User: What chemical problem does this site on a type II toxin-antitoxin system RelE/ParE family toxin pose for a nanobody?

Reply: The site combines strands and helices, with hydrophobic side chains lying among charged ones. A binder has to cover the greasy surface without stranding charges or backbone groups that would otherwise bond to water. All structures and outcomes here come from computer prediction, with nothing measured.

User: Here is the target: MEFYSVLLKPSVEKDFRGLPKAILSRVFSAIENLGEEPFPSKAAKLEGMDRTFRIRIGDYRIIYEVEKTKKVITILYVRHRREVYRRF

The starting nanobody is: QVQLVESGGGLVQPGRSLRLSCAASGYSSRFLRAAWYRQAPGKQRELVASINVLGDANYADSVKGRFTISRDNGKNTVYLQMNSLKPEDTAVYYCNVGFRRYWGQGTQVTVSS

Co-folded model of the target and the binder:
């Protein structure tokens, strides 16, 4: 089984601190699972963005990037659904 | 690529203290969870302590109350303060980030009377 490295952008710590506790627990679990399953069935690719995906956790979205060659996942931000797609 | 360097191991008498450090180099990124594991000769590697990016820590029962894990996200450094050391704490201690992906080379801790 090949494991992916899961990294966080520094700004994601601020995103975590703004989450309700129940959502935070679910977000942590989902991020941990990405290391073993970088493309879970509930993940969707973001339109207009290369190698960028989202996972729904309640009203929040985990936005992440997958680099298959280096087997790295980078968590870009965790934001409320209203804040992720405002311009589209 | 993340590189991890552990330091702070050594030979000490029972009851003494050591502080281990693990510095991640080459990255401004942070890890959701960092951990210390240890492996004694002939035994399986076991979790000693872990800490998430928000500072919440967990400990193996065998070290609870004696060891303290901490992290400095600004320096990408993780520490393990080990107090009241016992001979059974003798092992190679490994720093781990990235869910078993990135490991340090290990630092030897020997507790001997």

Numbering is sequential along each chain, with no antibody scheme. What does S29D/R30Y do in CDR1?

Reply: Predicted affinity increases greatly, and this becomes the parent sequence. S29 lay against target L7, whereas D29 reaches target L8 and forms a salt bridge with K9. Y30 gives up arginine's salt bridge to target E13 but keeps the backbone hydrogen bond to L8 and the contact with P10. Binder R33 also pairs with target E32, and binder L32 gains a backbone bond to target V6. An acid beside lysine and a ring against proline both make sense, but their contributions are not separated.

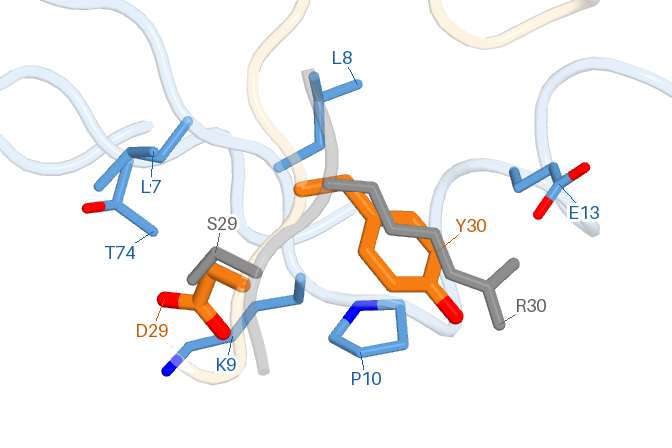
S29D/R30Y near target L8, K9, P10 and E13, with old side chains gray, new ones orange and target residues blue. Here and below, any dashes link polar atoms that lie close in one sampled model; some don't hold up in repeat predictions, and the text doesn't count them.

User: What about F31W in CDR1 with F99T/R101K in CDR3?

Reply: It ranks worse than the parent sequence. W31 meets target L7 as phenylalanine did. T99 trades hydrophobic contact with target V6 and E32 for a hydrogen bond to the Y4 backbone, and K101 loses arginine's bonds to the backbone of target K70 and K71.

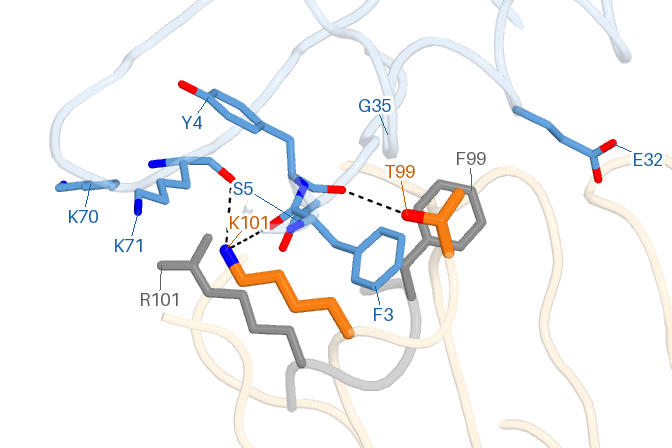
F99T and R101K near target Y4, K70 and K71.

User: And F31W/F99T alone?

Reply: Predicted binding is again weaker, so R101K is not needed for a loss. W31 stays on target L7, but the small T99 only grazes the surface that F99 covered, and binder L32 loses its hold on target V6.

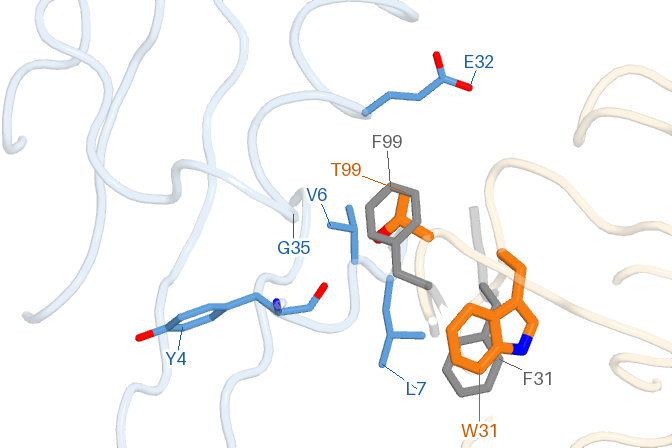
F31W/F99T near target V6, L7 and E32.

User: How does Y30F/G98H fare?

Reply: Predicted affinity decreases. F30 touches target L8 but lacks tyrosine's backbone bond there and its contact with P10, and binder D29 parts from target K9. H98, in CDR3, finds no lasting partner. Either edit could be unsettling CDR1.

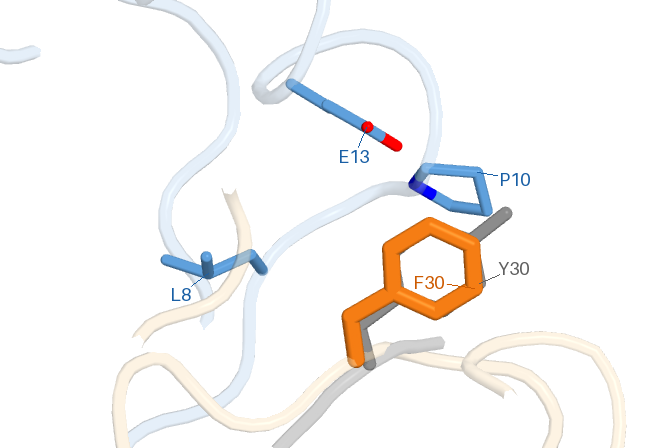
Y30F near target L8 and P10.

User: What happens with F31W/F99T/R100G?

Reply: This is expected to be a weaker binder. W31 and T99 touch target L7 and V6 respectively, while CDR3 position 100 stays off the target as either arginine or glycine. Binder L32 lets go of target V6, and binder L54 of target L24.

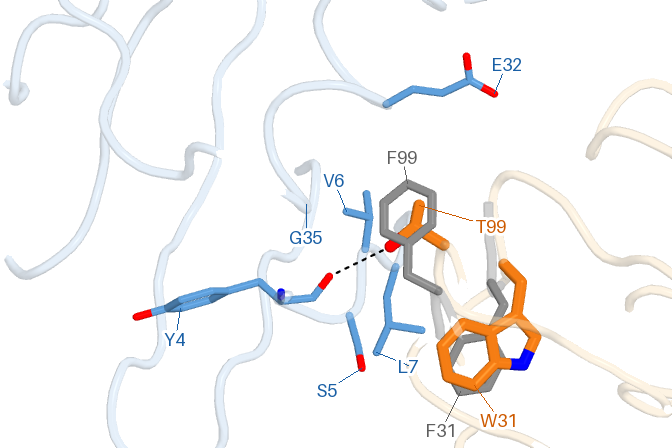
F31W and F99T near target V6 and L7.

User: And F31W/R100G, keeping F99?

Reply: It ranks far worse than the parent sequence. The nanobody settles differently: W31 and binder Y27 leave target L7, D29 leaves target K9, and F99 moves onto target F28. Since the previous variant suffers less, threonine at 99 may accommodate these edits better than phenylalanine.

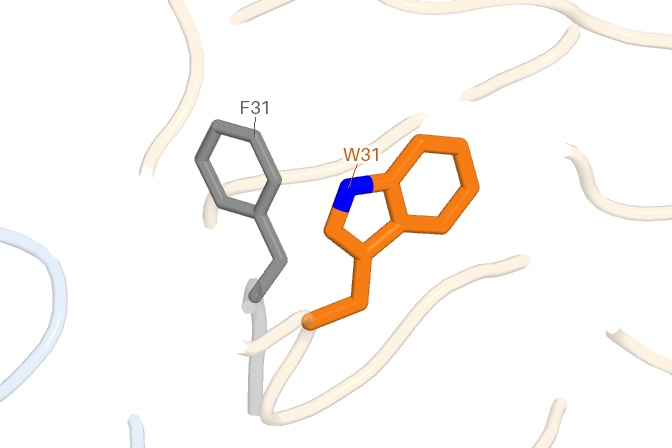
F31W, with the old binder laid onto the new pose and no target residue near enough to draw.

User: What does Y27A/R101K do?

Reply: Predicted binding is essentially unchanged, and the parent sequence stays. In CDR1, A27 gives up tyrosine's contact with target L7, though binder D29 now touches that residue. K101 preserves the bonds to the backbone of target K70 and K71. Binder L32 loses its backbone bond to target V6, which suggests that bond is dispensable.

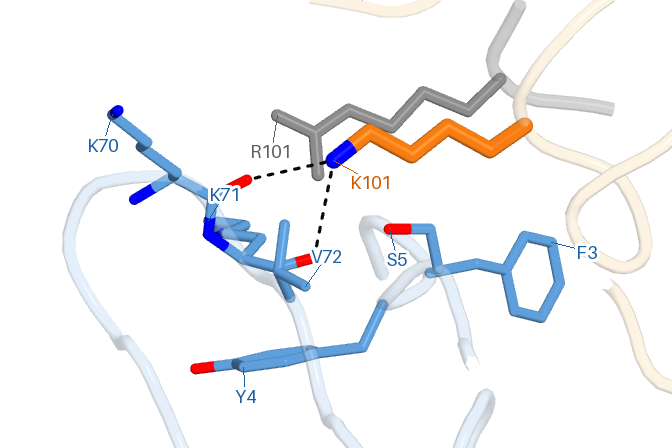
R101K near target S5, K70 and K71.

User: How about D29I with L54A in CDR2?

Reply: Predicted affinity decreases sharply, and no reliable binding arrangement emerges. In the parent sequence, D29 pairs with target K9, and L54 nestles among target F16, L24 and F28. Isoleucine has no charge and alanine little reach, so either loss could matter.

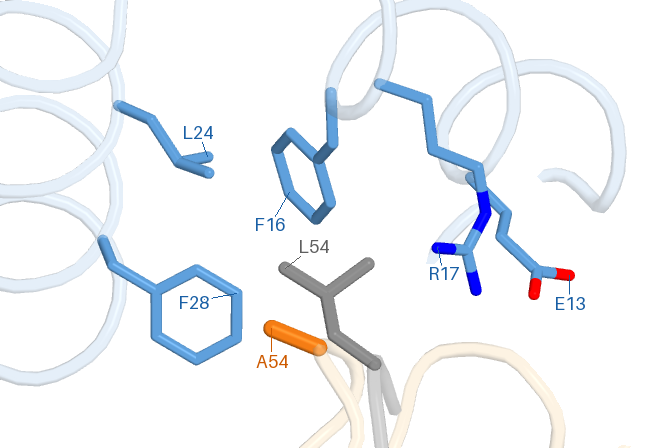
L54A near target F16, L24 and F28, with the variant laid onto the earlier pose.

User: What of S28T/D29K in CDR1?

Reply: The variant ranks worse. Binder position 28 only brushes target P10, before and after. K29 lies against target L7 and T74 in place of the salt bridge to K9, plausibly because like charges repel.

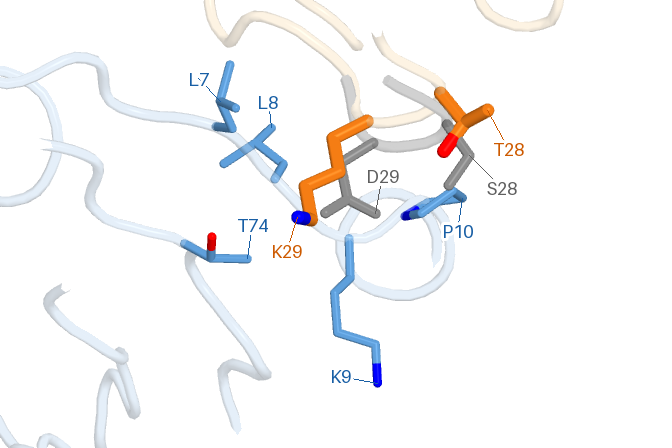
S28T/D29K near target L7, K9, P10 and T74.

User: And D29M/L32G, in the same loop?

Reply: This is expected to be a much weaker binder, and its placement is too uncertain to read contacts. Methionine cannot replace the salt bridge to target K9. Glycine removes the leucine side chain that sat among target V6, L8, F28, I31 and E32, probably leaving a hydrophobic hollow unfilled.

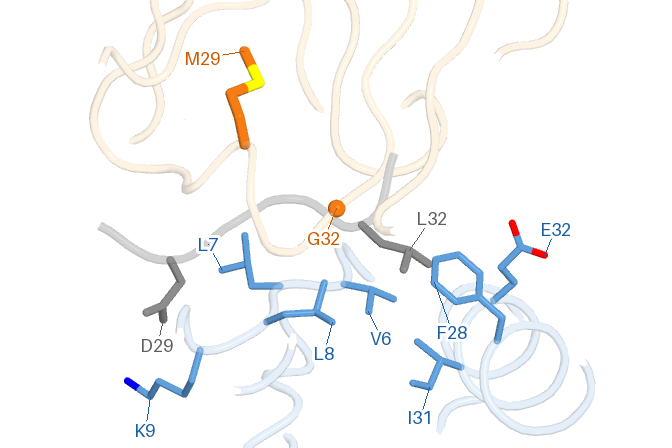
D29M/L32G near target L8, K9, F28 and I31, with the variant laid onto the earlier pose.

User: What does D29S/Y30R/R33S give?

Reply: Predicted binding is far weaker. The nanobody repositions, and R30 regains target E13, but the backbone bond to L8 and the salt bridge to K9 go. S33 replaces arginine's salt bridge to target E32 with a hydrogen bond involving backbone. Because this also undoes S29D/R30Y, the cost of R33S itself is unclear.

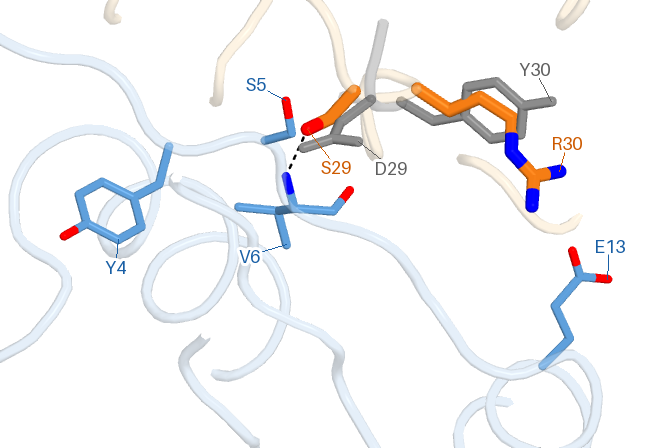
D29S and Y30R near target S5, V6 and E13, with the old binder laid onto the new pose.

User: How does S28N/Y30S/R33H compare?

Reply: It ranks much worse. N28 makes no lasting contact. S30 keeps the backbone bond to target L8 but no longer covers P10, and H33, shorter and mostly neutral, scarcely reaches target E32. Binder D29 also loses its salt bridge, so the backbone bond alone seems insufficient.

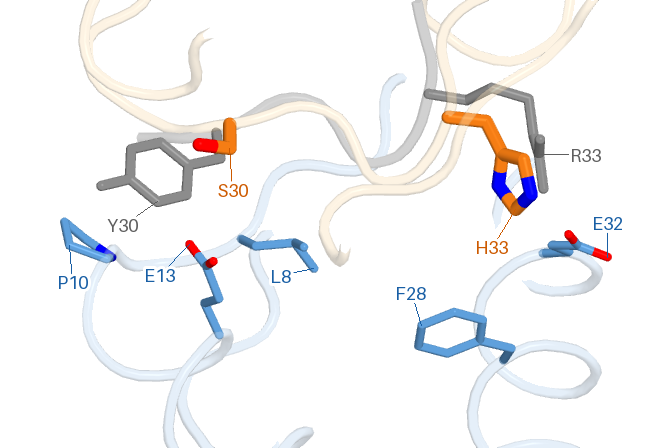
Y30S and R33H near target L8, P10 and E32.

User: What about L32M/L54E?

Reply: Predicted affinity decreases steeply, with no dependable model of the complex. Both leucines rested on the hydrophobic surface around target F28. Methionine stays greasy, while glutamate would bring a charge beside target F16 and L24. That makes L54E the likelier culprit, by inference only.

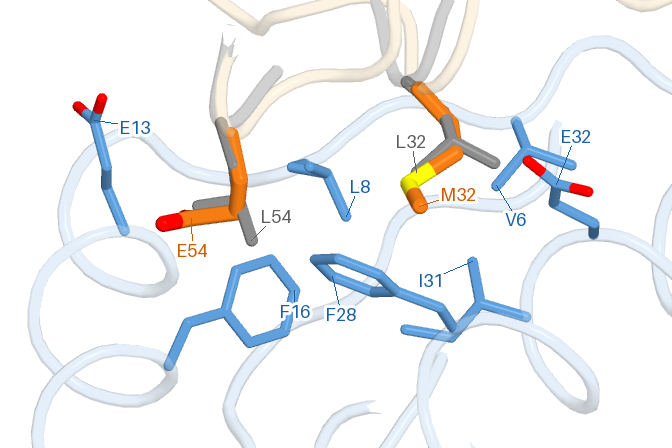
L32M/L54E near target L8, F16, F28 and I31.

User: And V53L/L54R/R101E?

Reply: Predicted binding is much weaker, again without a trustworthy placement. V53 and L54 in CDR2 both covered target F16 and F28, where extra bulk or a charge may fit poorly. Glutamate at 101 also cannot donate arginine's hydrogen bonds to the target backbone.

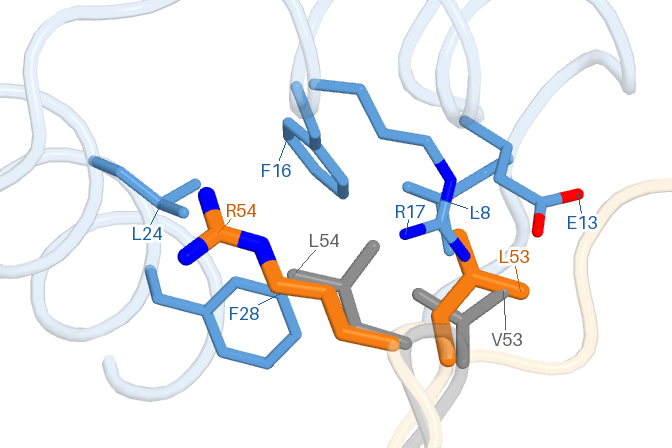
V53L and L54R near target F16, L24 and F28, with the variant laid onto the earlier pose.

User: What happens with D29Y/L32I?

Reply: It is expected to be a weaker binder. Y29 spreads over target L7, L8, K9 and T74 but forms no salt bridge. I32 keeps most of leucine's hydrophobic neighbours, losing target E32 and the backbone bond to V6. Broader coverage at 29 apparently does not offset these changes.

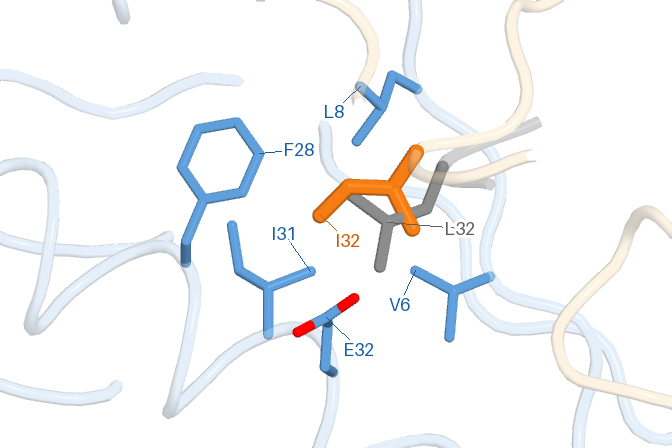
L32I near target V6, L8, F28 and I31.

User: How does A34M in CDR1 fare with F99T?

Reply: It ranks better and becomes the parent sequence. T99 touches target F3 in place of V6 and E32, and binder Y27 gains target V72. Position 34 stays off the target as alanine or methionine, so any effect is probably indirect, perhaps through support of the loops. The contacts do not clearly explain the gain.

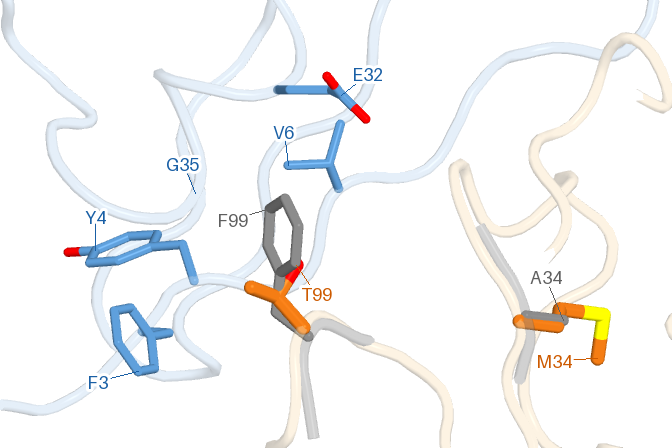
A34M/F99T, with target F3, V6 and E32 shown.

User: On that background, what does F31W/R100G/Y102T do?

Reply: Predicted affinity increases, and these edits are carried forward too. The larger W31 ring spans target S5 as well as L7. G100 stays clear of the target, and T102 in CDR3 drops tyrosine's faint contacts. Binder R101 gains target F3, while L32 trades target V6 for F16. F31W/F99T/R100G ranks worse without A34M and Y102T, so the benefit seems to depend on the combination.

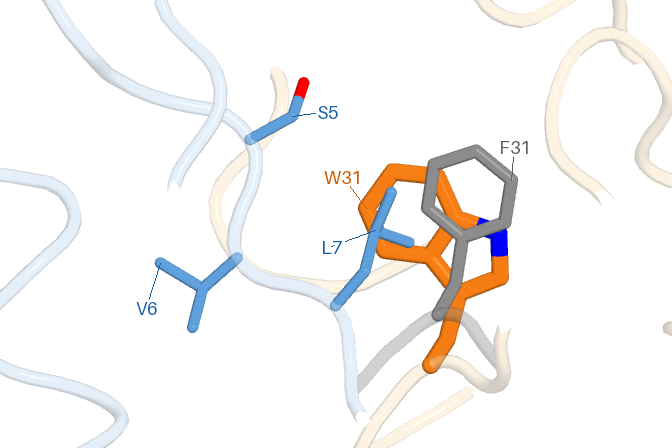
F31W near target S5, V6 and L7.

User: What about Y30R/W31F?

Reply: Predicted binding is weaker than for the new parent sequence. R30 keeps the contacts with target L8 and P10 and adds a salt bridge to E13, while F31 retains target L7 but loses S5. The added charge pair does not make up for whatever the replaced rings provide.

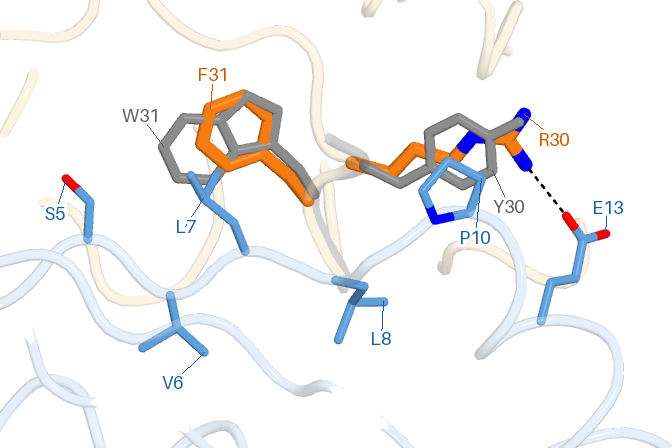
Y30R/W31F near target S5, L7, P10 and E13.

User: And Y30M/W31V?

Reply: It ranks far worse. M30 preserves the backbone bond to target L8 and the contact with P10, but V31 hardly reaches target L7, and binder Y27 loses target V72. Lost coverage of the strand is a plausible cause, though Y30M may contribute.

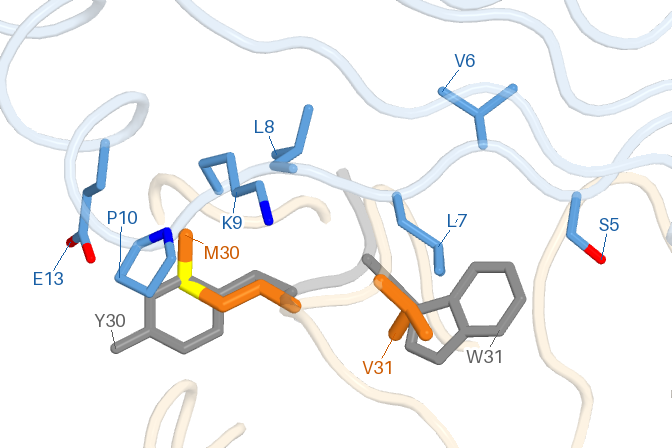
Y30M/W31V near target S5, L7, L8 and P10.

User: Which design is best overall?

Reply: The one carrying S29D/R30Y/F31W/A34M/F99T/R100G/Y102T. It ranks far better than the start, and its interface is predicted with confidence.

Its sequence is: QVQLVESGGGLVQPGRSLRLSCAASGYSDYWLRMAWYRQAPGKQRELVASINVLGDANYADSVKGRFTISRDNGKNTVYLQMNSLKPEDTAVYYCNVGTGRTWGQGTQVTVSS

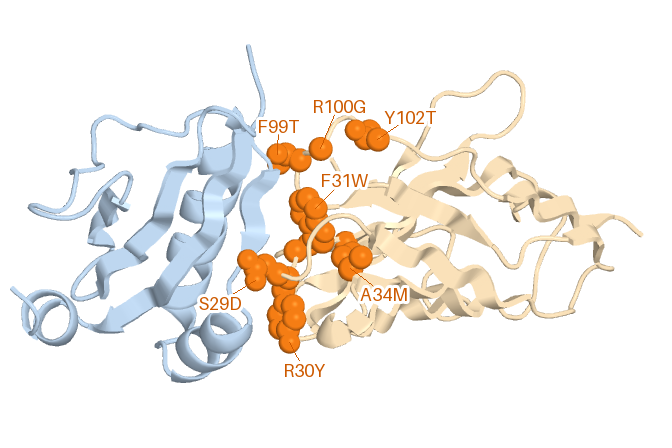
The final complex, with the target pale blue, the binder pale orange and side chains that differ from the start as orange spheres.

User: So what does this target want from a binder?

Reply: The predictions favor a CDR1 that follows the target strand: an acid at 29 for target K9, tyrosine at 30 against P10 with its backbone bonded to L8, and a large aromatic at 31 over L7. Arginine at 33 complements target E32. They also favor hydrophobic side chains at binder 32, 53 and 54, here leucine, valine and leucine, covering the patch formed by target L8, F16, L24, F28 and I31.

CDR3 appears more adaptable, but its edits and W31 are favored only in certain combinations, with M34 present. The predictions argue against removing or reversing the charge at 29, shrinking 30 to 33, and making 54 tiny or charged. Since every variant combines edits, these preferences for individual positions remain inferences.